The target is an HTH merR-type domain-containing protein.

Target sequence: MSQNVPKKQACFPIRVVMEMTNLTARQIRYYEEQGLIKPKRNEGNQRMFSLEDVERFHLIRSYIEKGVNIAGIKAILATSESEETKRD

Starting minibinder: MKLILKKLEIRENKKDLVYVLILEDSKGNKYNLYVLVNKIEKRYRAFFMDKNGDVEKWSIKKKEVMKIIKRADGMTEKELEEYLDSIAQ

Folding the sequences together gives this model.
Amino acid sequence: MSQNVPKKQACFPIRVVMEMTNLTARQIRYYEEQGLIKPKRNEGNQRMFSLEDVERFHLIRSYIEKGVNIAGIKAILATSESEETKRD
Amino acid sequence: MKLILKKLEIRENKKDLVYVLILEDSKGNKYNLYVLVNKIEKRYRAFFMDKNGDVEKWSIKKKEVMKIIKRADGMTEKELEEYLDSIAQ
């Protein structure tokens, strides 16, 4: 059944995400380690990312290029989530 | 063993359009085929993830995008990979 799928549903393995974001596997793992991204794991213990995660990677990359440190990026991402979704 | 298309998901943002085909064999092993359309660079790629999570990539032509989606259902794993190899850049 094809139709619009929620942005939060995890479906992209790391190699597809690398192509979508132009990030290396090392960069993606680093951002996960820093708590900026929390991918899910499939039954084979492979990282699976959502479209929301991909959008988040684009934001992280843009802020890194501007010289924002990890703590600042976390704060920016947390503020954006509060304003957009309120809470859930 | 033939792969049966269980679900087709379409995901899109400003830069990318992705078709995600969730395929399954008769033993219940899952395989994913991603057909990525980069809307900015006009690049078209297919990624096939087997049951072990190993991913292979092909650069493909725009005209093949929908053909891949239509043909993946009912092929064996080997047939799909051979088809992708045959149409790859």

All structures and effects on binding described here are computed predictions, and none has been tested by experiment.

## Mutant 1: K7F

Binder K7, on strand 1, only grazes target M1. With phenylalanine there, the modelled interaction gets much weaker, and the starting design remains the incumbent. No reliable binding pose emerges, which so slight an original contact does not explain.

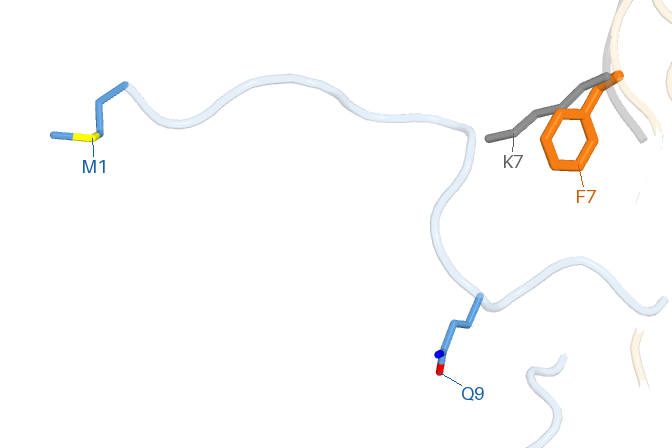
K7F with target M1 and Q9, showing the old side chain in gray, the new one in orange and target residues in blue. Each close-up shows one of several predicted models, with close polar atoms joined by dashes; the description keeps to bonds found in a majority of the models.

## Mutant 2: Y34W

On strand 3, binder Y34 lies against target C11, F12, P13 and V16 and hydrogen-bonds to the C11 backbone. Y34W comes out far ahead in the prediction and becomes the incumbent. Tryptophan keeps the hydrogen bond and rests on F12, P13 and V16. Its larger ring probably covers this hydrophobic patch better while still offering a donor.

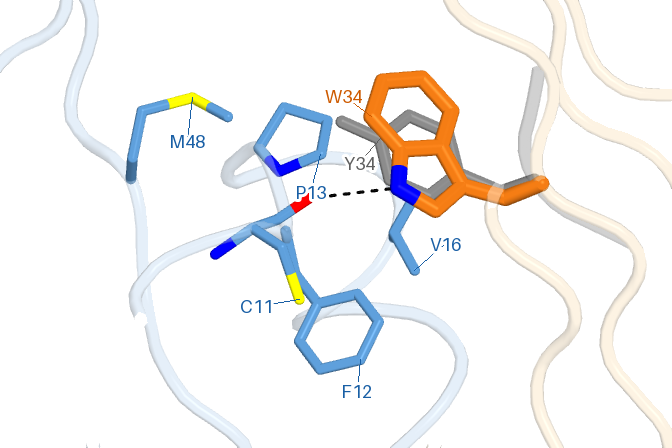
Y34W with target C11, F12, P13, V16 and M48.

## Mutant 3: I10H/R11H

Binder I10 brushes target V5, while its strand 1 neighbour R11 rests on target V5, C11 and F12. Two histidines here leave the modelled interaction much weaker. H10 hydrogen-bonds to target S2, Q3 and V5, and H11 keeps arginine's partners and adds L51. Elsewhere, binder G53 loses its backbone hydrogen bond to target Q46, and binder V55 stops packing against target R15. Those losses may outweigh the gains.

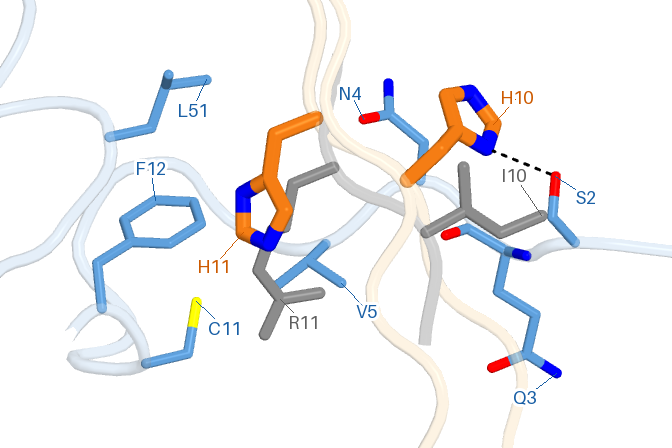
I10H/R11H with target S2 through V5, C11, F12 and L51.

## Mutant 4: I10H/D16Q

I10H, at the edge of target V5, is now paired with a change to binder D16, which touches target M20 from strand 2. The mutant falls far behind in the prediction. It cannot be placed reliably on the target, and the two changes' effects cannot be separated here.

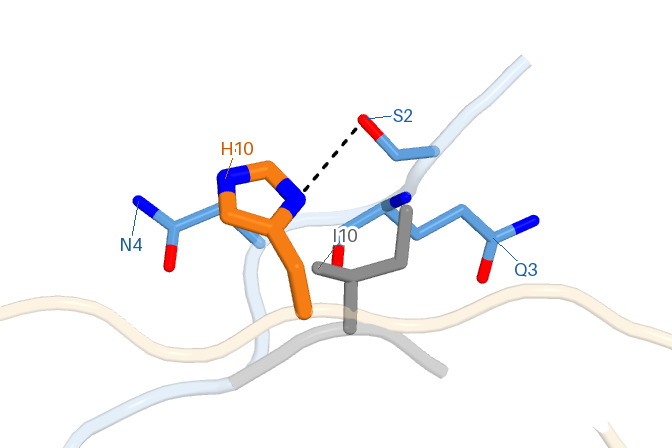
I10H with target S2, Q3 and N4.

## Mutant 5: E9Y/R11M

Binder E9 just reaches target Q9, and binder R11 covers target V5, C11 and F12. With tyrosine and methionine in their places, the modelled interaction gets weaker. Y9 meets target V5 and M11 retains arginine's contacts, but binder K57 loses its salt bridge to target E19. The new nonpolar surface seemingly fails to make up for what is removed.

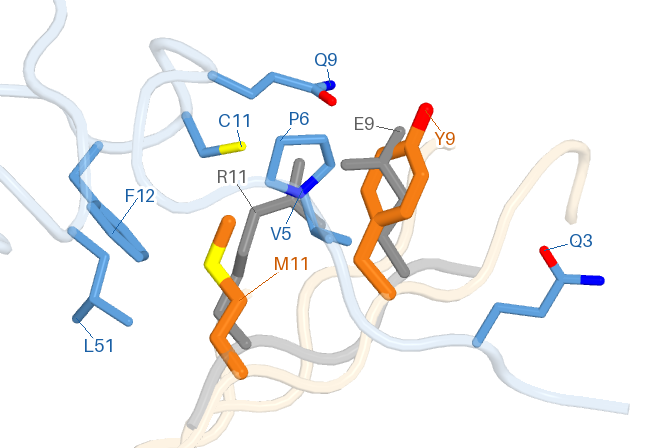
E9Y/R11M with target V5, Q9, C11 and F12.

## Mutant 6: E56K

Binder E56, on strand 5, has no lasting contact with the target. Reversing its charge puts the design behind in the prediction. Lysine finds no steady partner either, and although binder V18 now touches target M20, the contacts leave the loss unexplained.

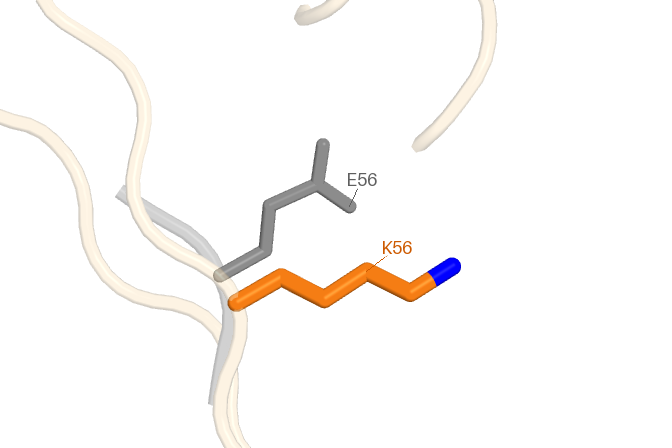
E56K, with no target residue close enough to draw.

## Mutant 7: E12D/N13R

Both changes lie on strand 1, where binder E12 skims target L51 and binder N13 rests against it. The modelled interaction becomes much weaker, with no dependable pose. A shorter acid or a bulkier, charged arginine could each disturb the fit.

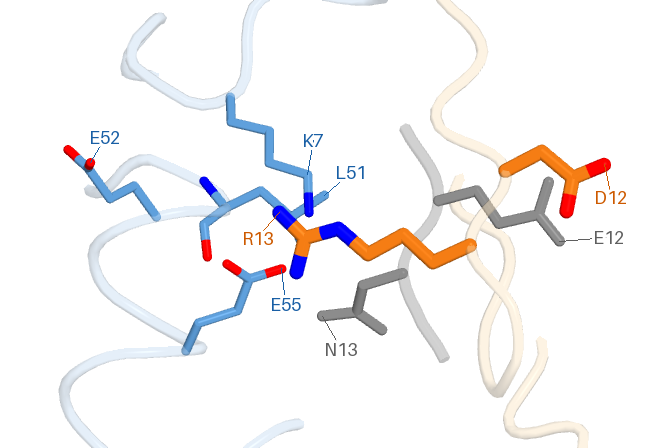
E12D/N13R laid onto the incumbent's pose, with target K7, L51, E52 and E55.

## Mutant 8: D16Q

Binder D16, against target M20, now changes alone. The mutant comes out far behind in the prediction. Glutamine keeps the contact and adds a hydrogen bond to the M20 backbone, but the bond from binder G53 to target Q46 disappears. A local gain may thus cost a better fit elsewhere, and this change could account for mutant 4.

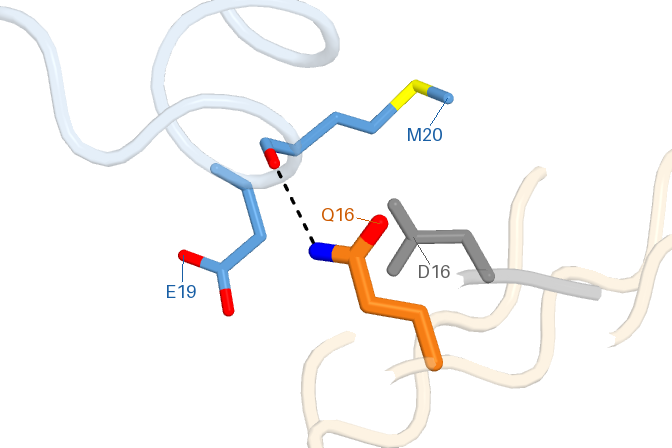
D16Q with target E19 and M20.

## Mutant 9: N13H/G53Q

Binder N13 touches target L51, and binder G53, on strand 5, hydrogen-bonds through its backbone to target Q46. Enlarging both makes the modelled interaction much weaker. No convincing pose is found. Glycine may allow a backbone shape that glutamine resists, but either change could be responsible.

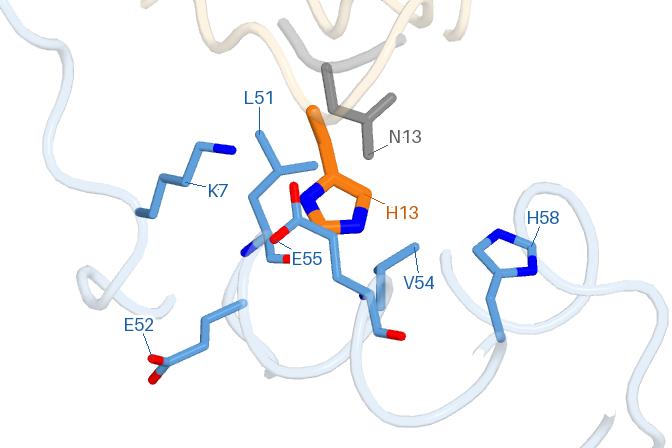
N13H laid onto the incumbent's pose, with target L51, E52, E55 and H58.

## Mutant 10: I10Y/R43H

Binder I10 lightly touches target V5, while binder R43, on strand 4, forms a salt bridge with target E19. This pair of changes lands far behind in the prediction, and the pose is uncertain. Tyrosine's bulk or the swap to a shorter, mostly neutral histidine might be the cause.

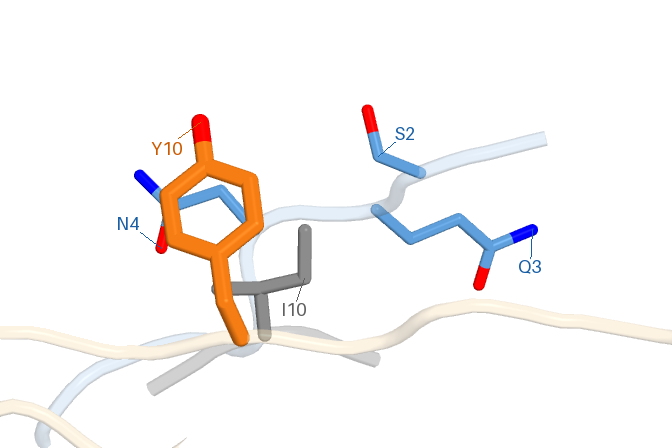
I10Y with target S2, Q3 and N4.

## Mutant 11: R43K

Lysine replaces the binder arginine paired with target E19, preserving its charge. The prediction is about level, and the incumbent stays. K43 makes no steady contact, while binder K15 gains a hydrogen bond to the target's M20 backbone. This salt bridge appears dispensable, or else the new bond offsets its loss.

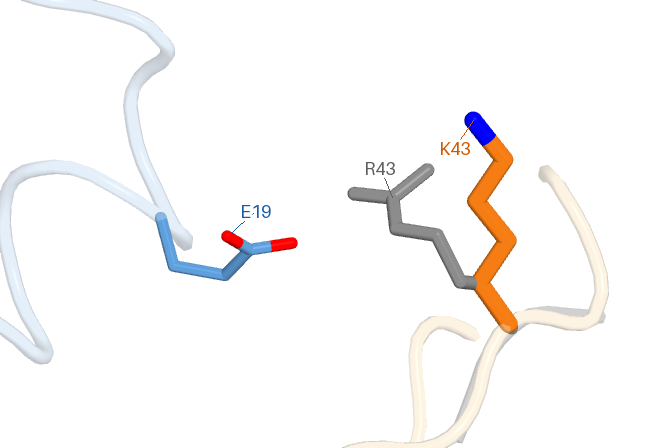
R43K with target E19.

## Mutant 12: I10V

This change trims one carbon from binder I10, which hardly reaches target V5. The modelled interaction is essentially unchanged, and valine is not carried forward. V10 has no regular partner, while binder V18 picks up target M20. The extra carbon probably contributes little.

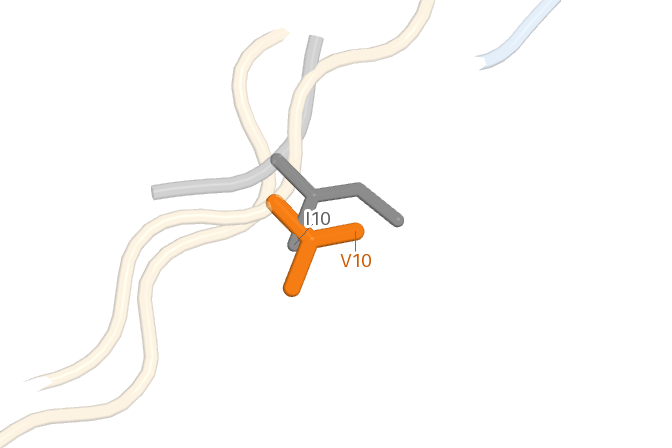
I10V, with no target residue close enough to draw.

## Mutant 13: R11F/N13S

Binder R11 sits on target V5, C11 and F12, and binder N13 on target L51. Changing both leaves the design far behind in the prediction. F11 keeps the same partners, S13 meets target E55, and binder D16 reaches target H58. However, binder W34 and G53 lose their hydrogen bonds to target C11 and Q46, which plausibly matter more.

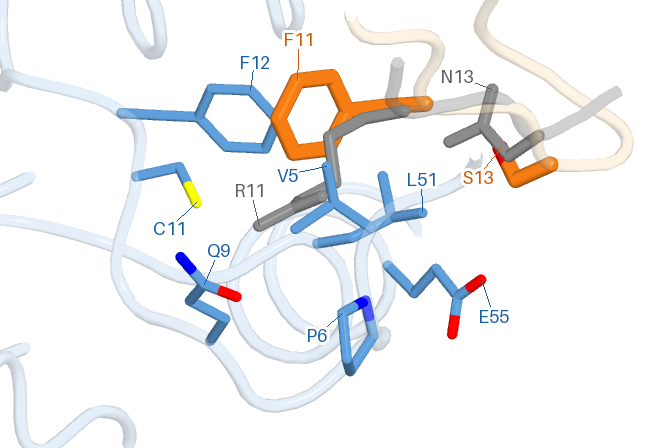
R11F/N13S with target V5, C11, F12, L51 and E55.

## Mutant 14: R11Y

Tyrosine takes the place of binder R11 over target V5, C11 and F12. The modelled interaction gets much weaker. The ring keeps those contacts and adds target L51, so lost packing is no explanation. Arginine's charge or flexibility may be what counts.

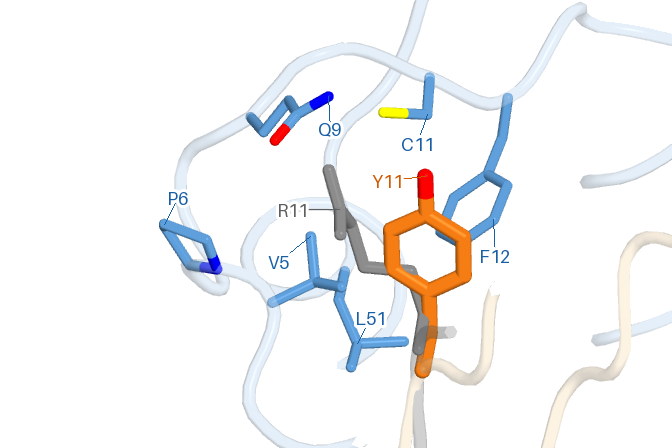
R11Y with target V5, C11, F12 and L51.

## Mutant 15: W34I/G53Y

Binder W34 covers target F12, P13 and V16 and bonds to the C11 backbone, while binder G53 bonds to target Q46. In the prediction, this mutant comes out far behind. I34 reaches only F12 and V16, and Y53 leans on target N42 and Q46. Both hydrogen bonds vanish, the pose moves, and binder R11 leaves target C11 and F12. Shrinking one side chain while enlarging another probably unseats the binder.

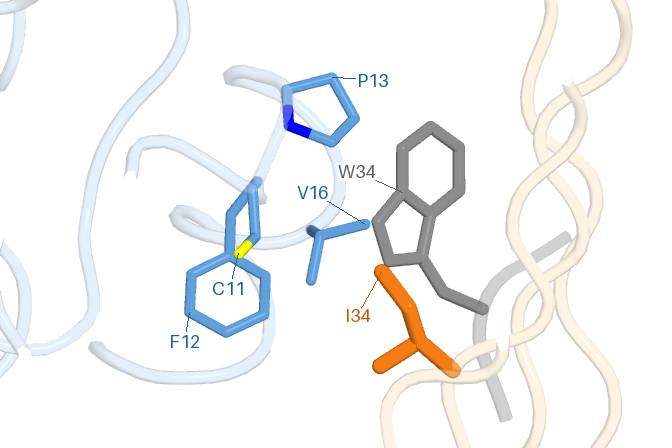
W34I with target C11, F12, P13 and V16.

## Mutant 16: R11F

Phenylalanine alone now replaces binder R11 against target V5, C11 and F12. The modelled interaction gets weaker. F11 holds those contacts and adds target L51, but binder K57 loses its salt bridge to target E19. Again, a ring seems a poor substitute for a flexible cation. The larger loss in mutant 13 suggests that N13S does further harm there.

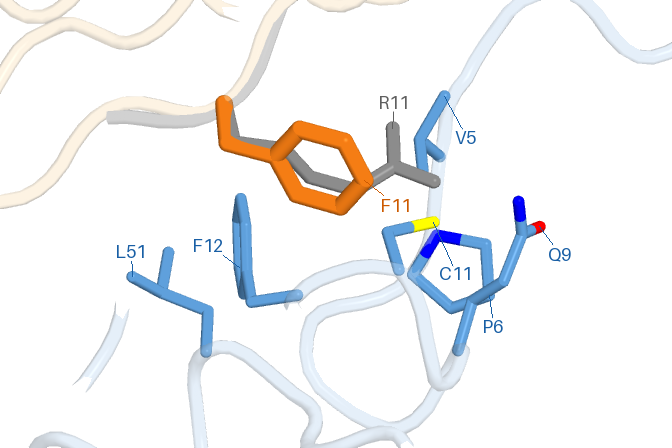
R11F with target V5, C11, F12 and L51.

## Mutant 17: N13D

Binder N13, resting on target L51, becomes an acid of similar shape. The design drops far behind in the prediction. D13 scarcely touches L51, perhaps because its charge suits neither that nonpolar side chain nor the nearby target E55.

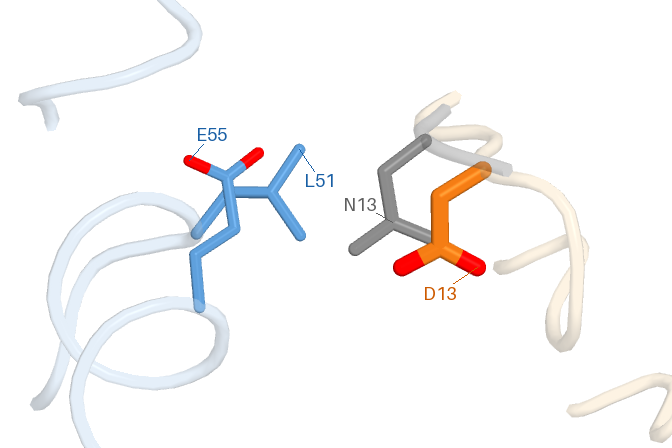
N13D with target L51 and E55.

## Mutant 18: I10H/E56K

Binder I10 grazes target V5, and binder E56 has no steady partner. With both changed, the modelled interaction gets much stronger, and this mutant becomes the incumbent. H10 hydrogen-bonds to target S2 and the Q3 backbone, and pairs backbone to backbone with Q3 and V5, much as adjacent strands do. K56 only brushes target R15. Binder E9, V20 and L36 gain contacts with target Q3, F12 and V16, respectively, while binder R11 leaves target V5, C11 and F12.

Since E56K alone falls behind, the hold on the target's N-terminal segment is the likely source of the gain. Yet I10H is never tested alone and loses in its other pairings, so the two changes may depend on each other.

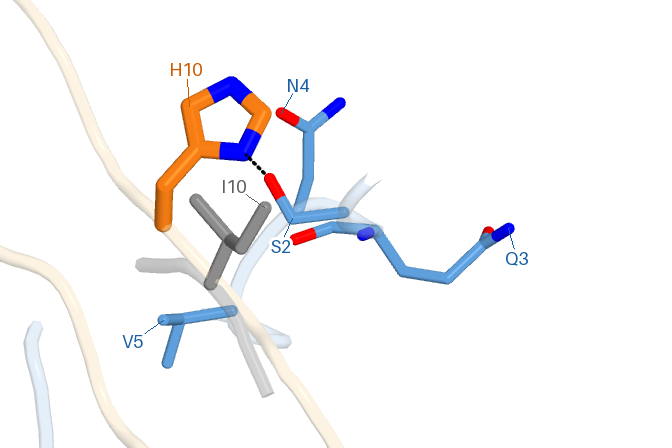
I10H with target S2, Q3, N4 and V5.

## Mutant 19: E9A

In the new incumbent, binder E9 lies along target Q3, N4 and V5 and hydrogen-bonds to target Q9. Alanine comes out far behind in the prediction and yields no trustworthy pose. A methyl group cannot make that side-chain bond and probably gives the N-terminal segment too little support.

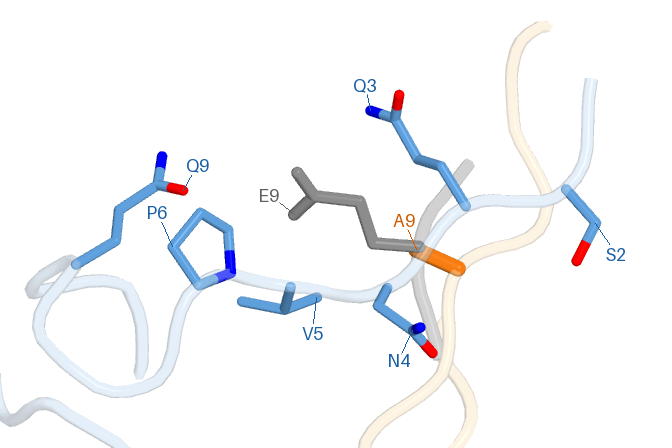
E9A with target Q3, N4, V5 and Q9.

## What the predictions favor

The best design overall is mutant 18, which carries I10H/Y34W/E56K. Its modelled interaction is much stronger than the starting design's, and its interface is predicted with confidence.

Final sequence: MKLILKKLEHRENKKDLVYVLILEDSKGNKYNLWVLVNKIEKRYRAFFMDKNGDVKKWSIKKKEVMKIIKRADGMTEKELEEYLDSIAQ

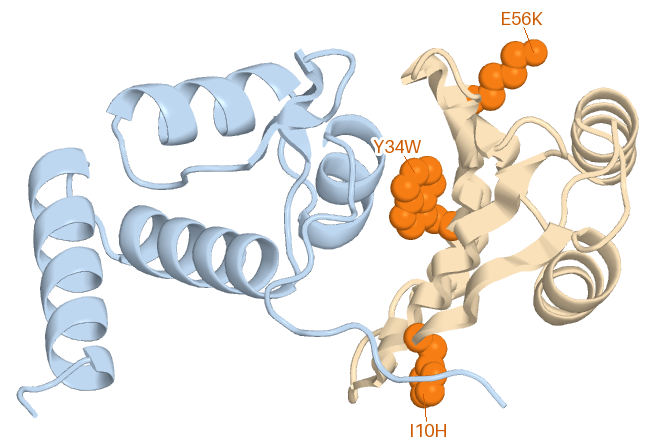
The final complex, with the target in pale blue, the binder in pale orange and the changed side chains as orange spheres.

The predictions favor a large aromatic hydrogen-bond donor at binder position 34, with tryptophan covering target F12, P13 and V16 and bonding to the C11 backbone. Nonpolar binder residues V18, V20, L36, F47 and M49 share this patch, though none is varied. Along the target's N-terminal segment, the favored binder residues are polar: E9 and H10, the latter in combination with K56. Binder R43 and R45 supply positive charge opposite target E19, with lysine tolerated at 43, and the backbones of binder G53 and V55 bond to target Q46 and R15.

The predictions also favor keeping binder R11, N13 and D16, since every mutant that alters one falls behind. They argue against phenylalanine at binder position 7, alanine at 9 and, on the evidence of paired changes only, bulk at 53 or a smaller aliphatic residue at 34. New contacts that come at the expense of the hydrogen bonds to target C11 or Q46 are consistently disfavored.